# A nanobody against the helical face of an archaeal STAS domain protein

The surface this nanobody covers on its target, an archaeal STAS domain-containing protein, is mostly helical: a patch of leucines and other nonpolar residues bordered by serines, an arginine and a lysine. All structures and outcomes here come from computation, and no affinity has been measured.

Target: MEIKTIGDVKVAVIVPRFDSRTAEEVETAFTALIEKGTKRLLCDFSMTKYISSAGLRVLLSTAKKLQKSGGPLVLCSLSPNVREVFEIAGLTPLFTIYDSVGRALKDLEWKDNKTECRAKCIISSW

Starting nanobody: QVQLQESGGGLVQPGGSLRLSCAASGDFSGLIIQGWYRQSPGKQRELVATIPDDDFEFHVYSVKGRFTISRENAKNAWYLQMNSLKPEDTGVYYCHAFNDDLQASWGQGTQVTVSS

The two are predicted to dock like this:
């Protein structure tokens, strides 16, 4: 799985099939990033064609870990099929979701420059 | 197959409280996410709150601070404590569950009416 660093944001390019065969590798990578102090994690789903319950559990576990450190788990480029899974599960509002990696990075850089106001206005019982 | 049964709805005055309960029966071993939705008259069903894990819950902005979702894993049940109820909270409340096969299950709904 490719991981890029742009500023203080880690951009993970999610695998084409995010299922029981790949979920442990992705979770291990995310856990390592968080343990090394990553607070801004962006998951790029542009190559992802399929997600299973195992993939969803990794995203939920990761989001929970990042919530403890004060950082959100951000997603981008969800296909219609993957987006529908999030909607059926009732998970869409738990994540910040962008149409593209470019849009996500722009907002994350902007939020860093204005973090205190946005954090106060957005933060809830995540 | 899982079956969901809501209870605790009713008529209450503005400012009052209700506690909704959802009981799961049947094959509930594969449930991974539990939640509550509501449908106001003439509107689409909307998420109210969800609890994907212990100590990891979400409430929509309109109910945050007033409603609290919780669950009892030992009983395969989850709850919605609704405080400071307002007329706009009136609607049919549905419990919701999502399983390992990416399938949603719904209760039949319980009416909540907030009126003077």
């Amino acid at each position: 799985m490719e991981i890029k660093t742009i500023g203080d944001v880690k951009v993970a390019v999610i695998v084409p099939r995010f299922d029981s065969r790949t979920a442990e590798e992705v979770e291990t990578a995310f856990t390592a990033l968080i343990e090394k102090g990553t607070k801004r994690l962006l998951c790029d789903f542009s190559m992802t064609k399929y997600i299973s319950s195992a993939g969803l559990r990794v995203l939920l576990s990761t989001a929970k870990k990042l919530q403890k450190s004060g950082g959100p788990l951000v997603l981008c480029s969800l296909s219609p099929n993957v987006r529908e899974v999030f909607e059926i599960a009732g998970l869409t509002p738990l994540f910040t979701i962008y149409d593209s990696v470019g849009r996500a990075l722009k907002d994350l850089e902007w939020k860093d420059n204005k973090t205190e106001c946005r954090a106060k206005c957005i933060i809830s019982s995540w | 197959q899982v079956q969901l049964q809501e209870s605790g709805g009713g008529l209450v005055q503005p400012g009052g409280s209700l506690r909704l309960s959802c009981a799961a029966s049947g094959d509930f071993s594969g449930l991974i996410i539990q939640g509550w939705y509501r449908q106001s008259p003439g509107k689409q069903r909307e998420l109210v709150a969800t609890i994907p894990d212990d100590d990891f819950e979400f409430h929509v902005y309109s109910v945050k601070g007033r409603f609290t979702i919780s669950r009892e894993n030992a009983k395969n049940a989850w709850y919605l404590q609704m405080n400071s109820l307002k007329p706009e909270d009136t609607g049919v409340y549905y419990c919701h569950a999502f399983n390992d096969d990416l399938q949603a299950s719904w209760g039949q709904g319980t009416q909540v009416t907030v009126s003077s």

Numbering is sequential along each chain, with no antibody scheme. Every edit is in the nanobody, and each variant is built on and compared with the working design, the best one so far.

## CDR3 and CDR2

F98W enlarges a CDR3 phenylalanine that rests on target L56, I88 and A89. The predicted loss is large, and no reliable pose emerges. The indole may be too bulky for this site.

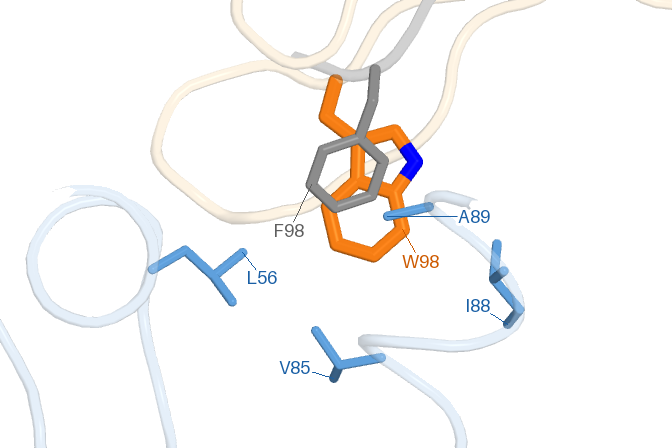
F98W near target L56, V85, I88 and A89, with the old side chain gray, the new one orange and target residues blue. Each close-up shows one of several predicted models, with close polar atoms joined by dashes; only those that persist from model to model count as bonds in the text.

T50I, D100P and A104G come together. T50 touches target L94 and A104 grazes target I88, while D100 pairs with target R57 and hydrogen-bonds through its backbone to target S53. The set is predicted to be strongly deleterious, leaving no dependable pose. Proline, lacking both charge and an amide hydrogen, is a plausible but unproven culprit.

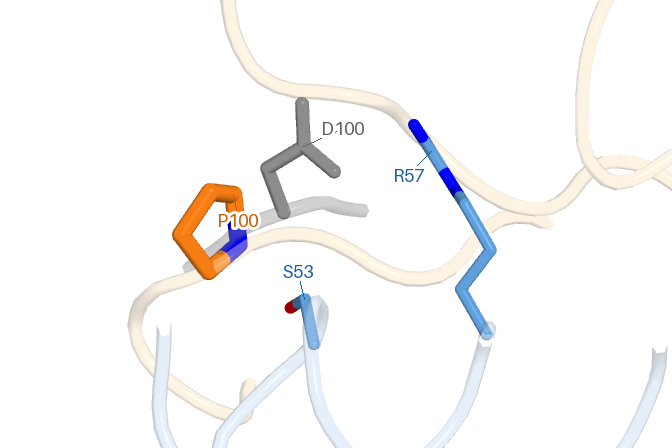
D100P beside target S53 and R57.

P52T replaces a CDR2 proline lying against target L60. This edit is expected to enhance affinity and enters the working design. Threonine keeps the L60 contact, while nanobody D53 switches its salt bridge from target K64 to R57. Nanobody I32 also meets R57, and D100 adds a hydrogen bond to target S53. Releasing the proline's backbone constraint may let the loops settle better.

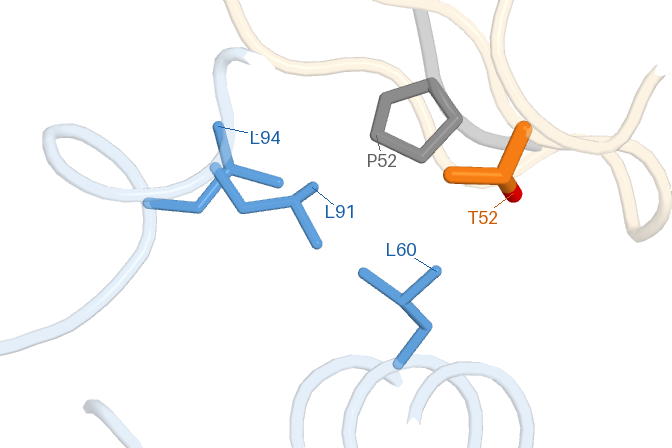
P52T with target L60, L91 and L94.

H96M, L102I and A104G all alter CDR3. H96 hydrogen-bonds to the backbone of target I88 and packs on A89, L102 covers target S53 and V85, and A104 skims I88. The result is a predicted loss. I102 adds target S52, but M96 only brushes A89, G104 has no stable partner, and the pose moves. Losing the histidine's hydrogen bond may contribute.

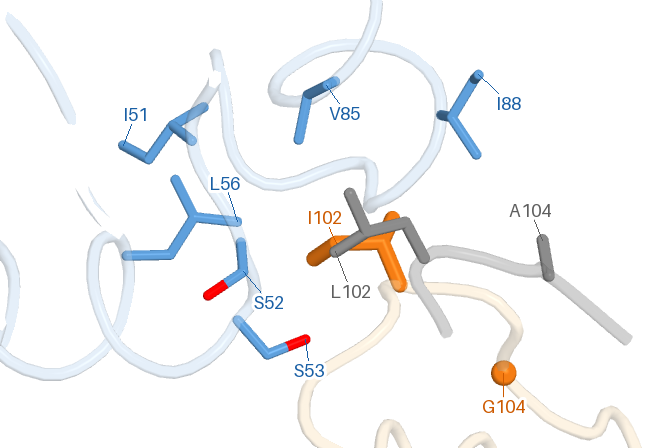
L102I and A104G near target S52, S53, V85 and I88.

N99D changes a CDR3 residue with no lasting target contact and is predicted to be neutral. Aspartate finds no partner either, which probably explains the indifference.

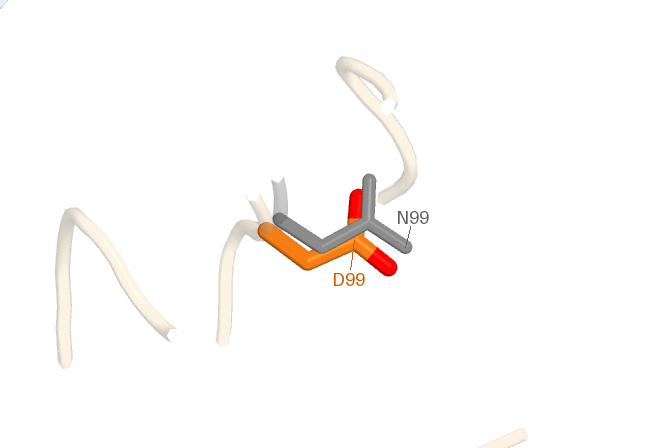
N99D, with no target residue near enough to draw.

## The nonpolar patch and CDR1

The next variant combines I33A, F56L and L102M. I33 in CDR1 touches target L60 and L91, F56 in CDR2 spans target A63, K64, Q67 and L94, and L102 sits on target S53 and V85. Together they are predicted to be beneficial, and all three are carried forward. Nanobody L56 trades Q67 for target L60, M102 adds target S52, and A33 only lightly touches target A89 and L91. Smaller or more flexible side chains may fit the patch better, although no single edit can be credited.

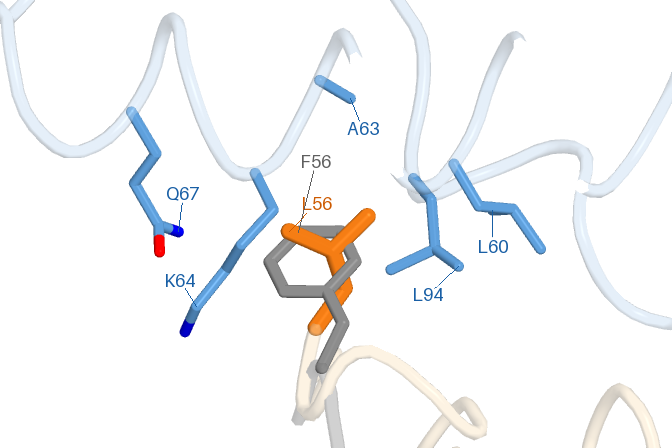
F56L among target L60, A63, K64, Q67 and L94.

F28V shrinks a CDR1 residue that makes no steady contact. Predicted affinity hardly moves, and valine likewise stays clear of the target.

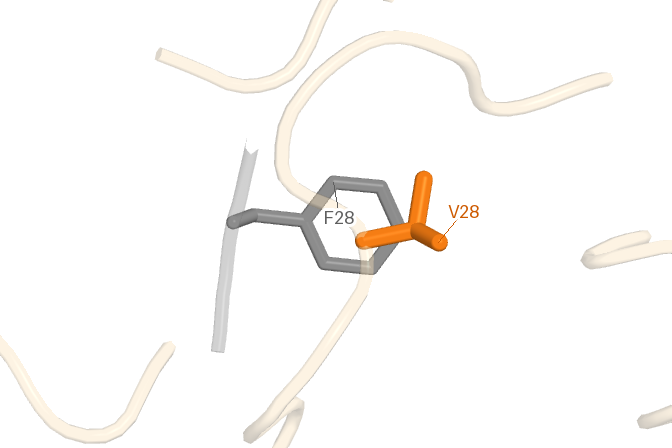
F28V, with the old binder laid onto the new pose and no target residue within drawing distance.

L56G strips away the nanobody side chain covering target L60, A63, K64 and L94. It is expected to reduce affinity sharply. Glycine merely grazes K64, and in the shifted pose nanobody H96 leaves target I88 and A89, while framework Y37 bonds to the backbone of target G90. The leucine's packing seems to hold the whole orientation in place.

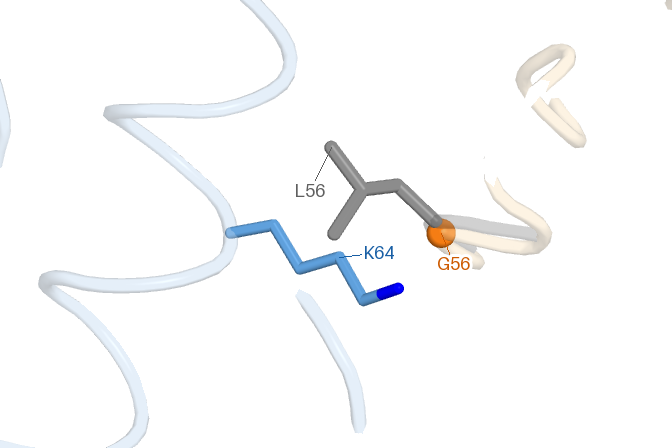
L56G by target K64, with the old binder laid onto the new pose.

G30Q adds a side chain where CDR1 just brushes target R57. The edit is predicted to be neutral. Glutamine remains marginal, and a new hydrogen bond from nanobody D54 to the backbone of target S61 brings no evident benefit.

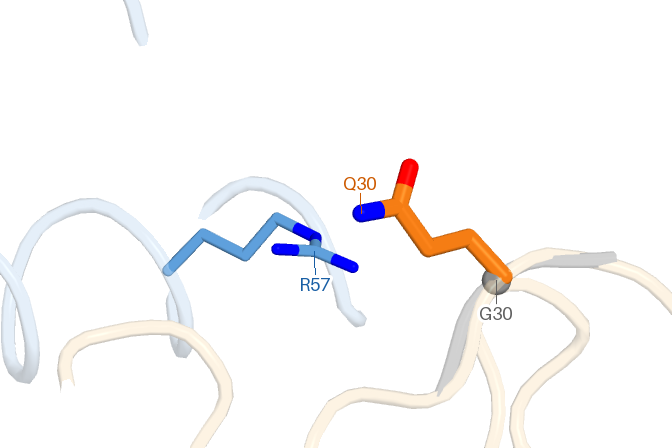
G30Q near target R57.

G30D puts a negative charge at the same spot by target R57. No appreciable change in affinity is expected. Aspartate forms no salt bridge, so this position is probably too peripheral to exploit the arginine.

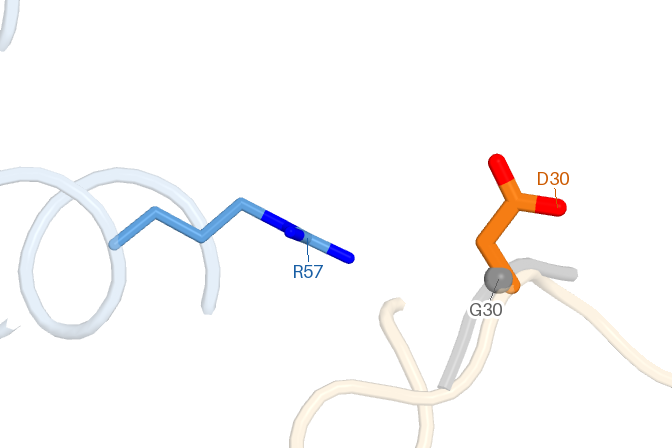
G30D near target R57.

## Around target L91, P93 and L94

A33D, D53N and F58Y are made together. A33 lies lightly against target A89 and L91, D53 pairs with target R57, and F58 packs on target P93 and L94. A large loss is predicted, with no trustworthy pose. Placing a charge against nonpolar residues and removing a salt bridge could each be costly.

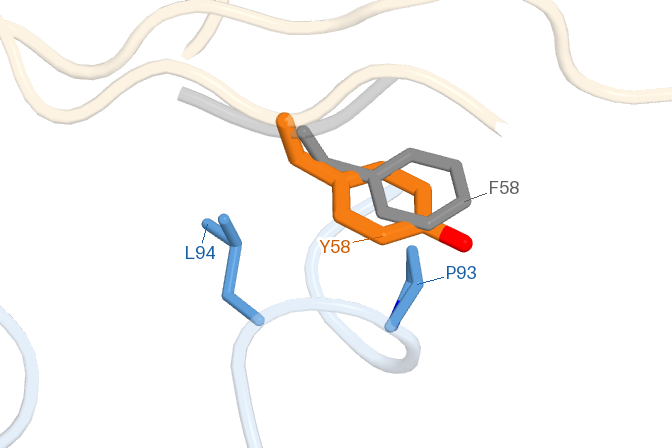
F58Y with target P93 and L94, the variant laid onto the earlier design's pose.

T50M lengthens the CDR2 residue touching target L94. On its own, it is predicted to be strongly deleterious. Methionine reaches target L91 instead, the pose moves, and nanobody T52 and L56 both lose target L60. The longer side chain probably pries the neighboring packing apart.

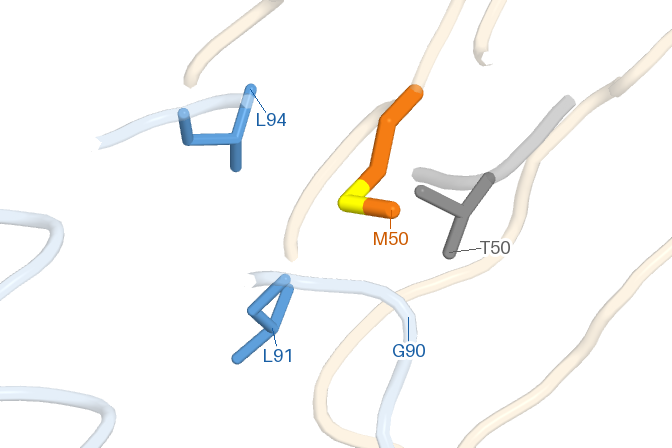
T50M beside target G90, L91 and L94.

Next come L56I, F58I and A104K. Nanobody L56 covers target L60, A63, K64 and L94, F58 covers target P93 and L94, and A104 grazes target I88. Expected affinity falls steeply. I56 loses L60 and A63, I58 loses P93, and the repositioned CDR2 meets target S125 and W126 near the C terminus. K104 bonds to the I88 backbone while H96 lets go of it. The branched isoleucines may fit poorly, but the edits cannot be separated.

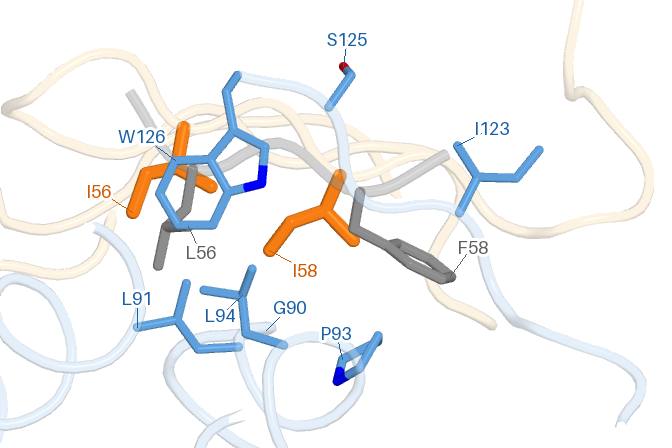
L56I and F58I near target P93, L94, S125 and W126.

## Target I88 and A89, and the polar rim

F98I substitutes a branched aliphatic side chain for the ring on target I88 and A89. The predicted loss is large. Isoleucine retains only A89, and as the pose shifts, nanobody L56 comes off target L60, A63 and L94. Since tryptophan also fares poorly, the site appears to select for phenylalanine's size and shape.

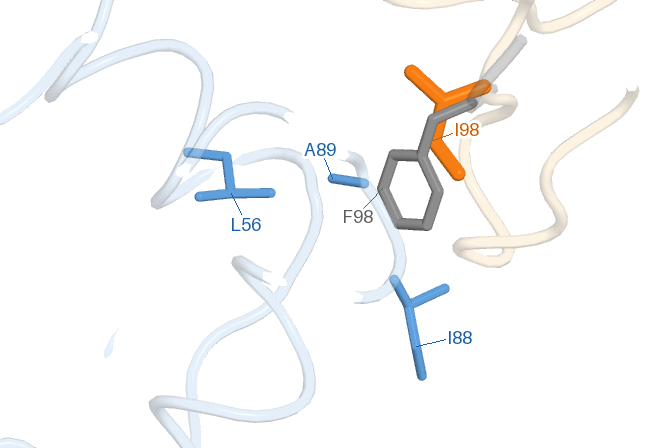
F98I with target L56, I88 and A89.

D54N removes a charge from a CDR2 residue resting on target L60 and S61. The predicted effect is neutral. Asparagine hydrogen-bonds to the L60 backbone and, through its own backbone, to target K64. Meanwhile nanobody T50 loses target L94 and nanobody L56 loses target A63, so the changes may cancel.

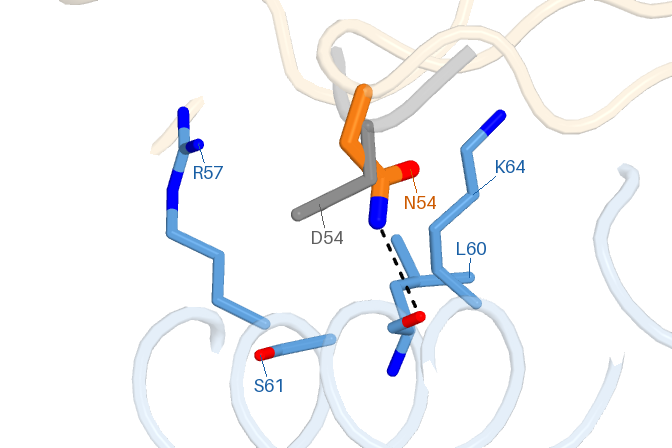
D54N among target R57, L60, S61 and K64.

G30D returns alongside F58V and M102N. G30 skims target R57, F58 lies on target P93 and L94, and M102 covers target S52, S53 and V85. This variant is expected to reduce affinity greatly. D30 has no steady contact, V58 exchanges P93 for target C121, and N102 bonds to the backbone of target I51 and S53. The pose shifts, with CDR2 pairing against the target's tail. G30D alone is neutral, so weakened packing at 58 or 102 is the likelier cause.

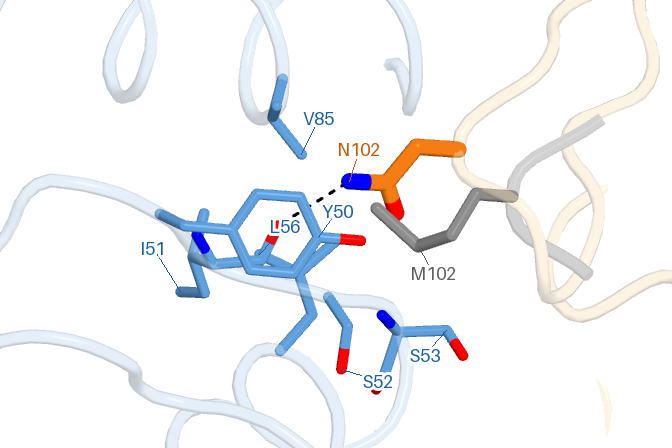
M102N near target I51, S52, S53 and V85.

Another variant joins L31I, D54N and F58Y. L31 brushes target R57, D54 touches target L60 and S61, and F58 rests on target P93 and L94. The combination is predicted to be neutral. I31 makes a backbone hydrogen bond to R57, N54 repeats its earlier bonds, and Y58 keeps P93 but not L94. Tyrosine thus seems tolerable, pointing to A33D or D53N in the earlier loss.

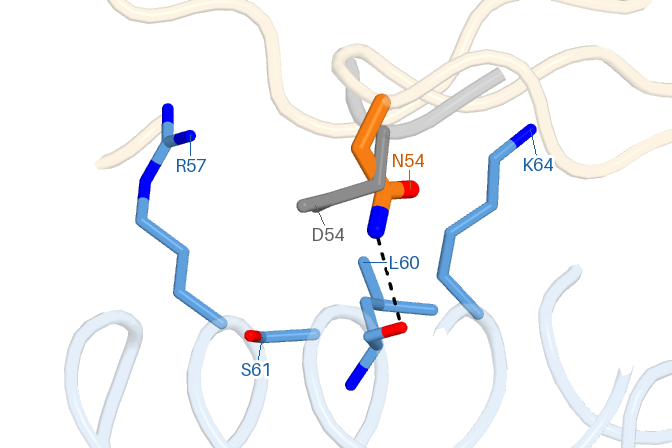
D54N with target R57, L60, S61 and K64.

L31E, D53E and F98M change one residue in each CDR. L31 grazes target R57, D53 forms a salt bridge with it, and F98 packs on target I88 and A89. The set is predicted to be strongly deleterious. Yet all three replacements keep those partners, and the only contact lost is between M102 and target S52. The contacts do not explain so large a drop, though it fits the sensitivity of position 98.

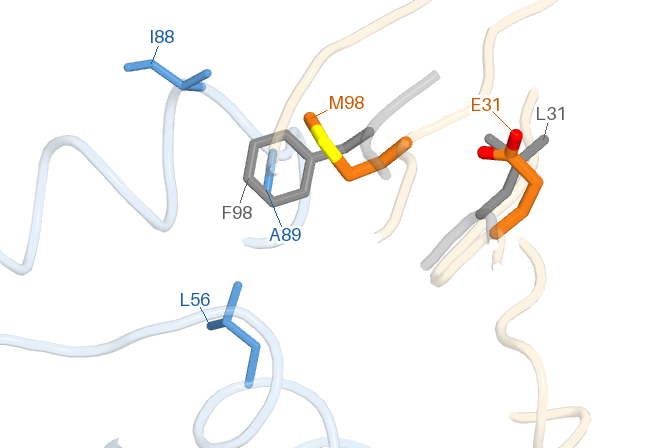
F98M and L31E, shown with target L56, I88 and A89.

## The resulting interface

The best design carries I33A, P52T, F56L and L102M. It shows a large predicted gain over the start, and its interface is modelled with confidence.

Final nanobody: QVQLQESGGGLVQPGGSLRLSCAASGDFSGLIAQGWYRQSPGKQRELVATITDDDLEFHVYSVKGRFTISRENAKNAWYLQMNSLKPEDTGVYYCHAFNDDMQASWGQGTQVTVSS

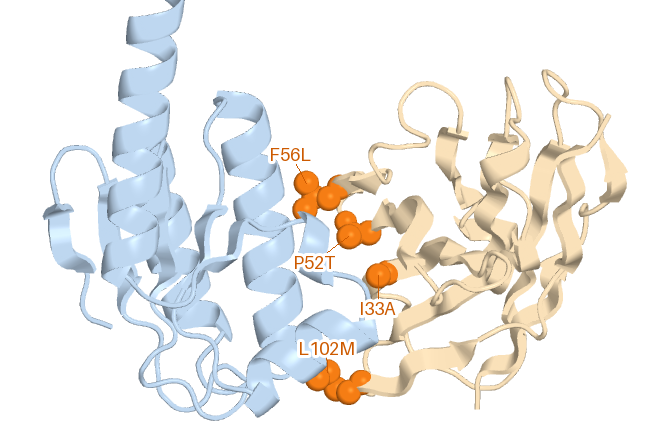
The whole final complex, with the target pale blue, the nanobody pale orange and side chains that differ from the start as orange spheres.

## What this target wants

The predictions favor closely fitted nonpolar packing. On the nanobody, that means leucine at 56 across target L60, A63, K64 and L94, phenylalanine at 98 on target I88 and A89, and an aromatic ring at 58 over target P93. Threonine suits positions 50 and 52, against target L94 and L60 respectively. Alanine at 33 and methionine at 102 are supported only jointly with leucine at 56.

At the rim, the favored design holds target R57 with D53 and D100, and the target I88 backbone with H96, although none of these is edited alone. Nanobody positions 28, 30, 54 and 99 tolerate the substitutions tried without improving.

The predictions argue against lengthening the side chain at 50, removing it at 56 or reshaping it at 98, and more tentatively against charge at 33 or proline at 100. New hydrogen bonds to target G90 or the tail accompany large predicted losses, and appear to be a poor exchange for packing on the helices.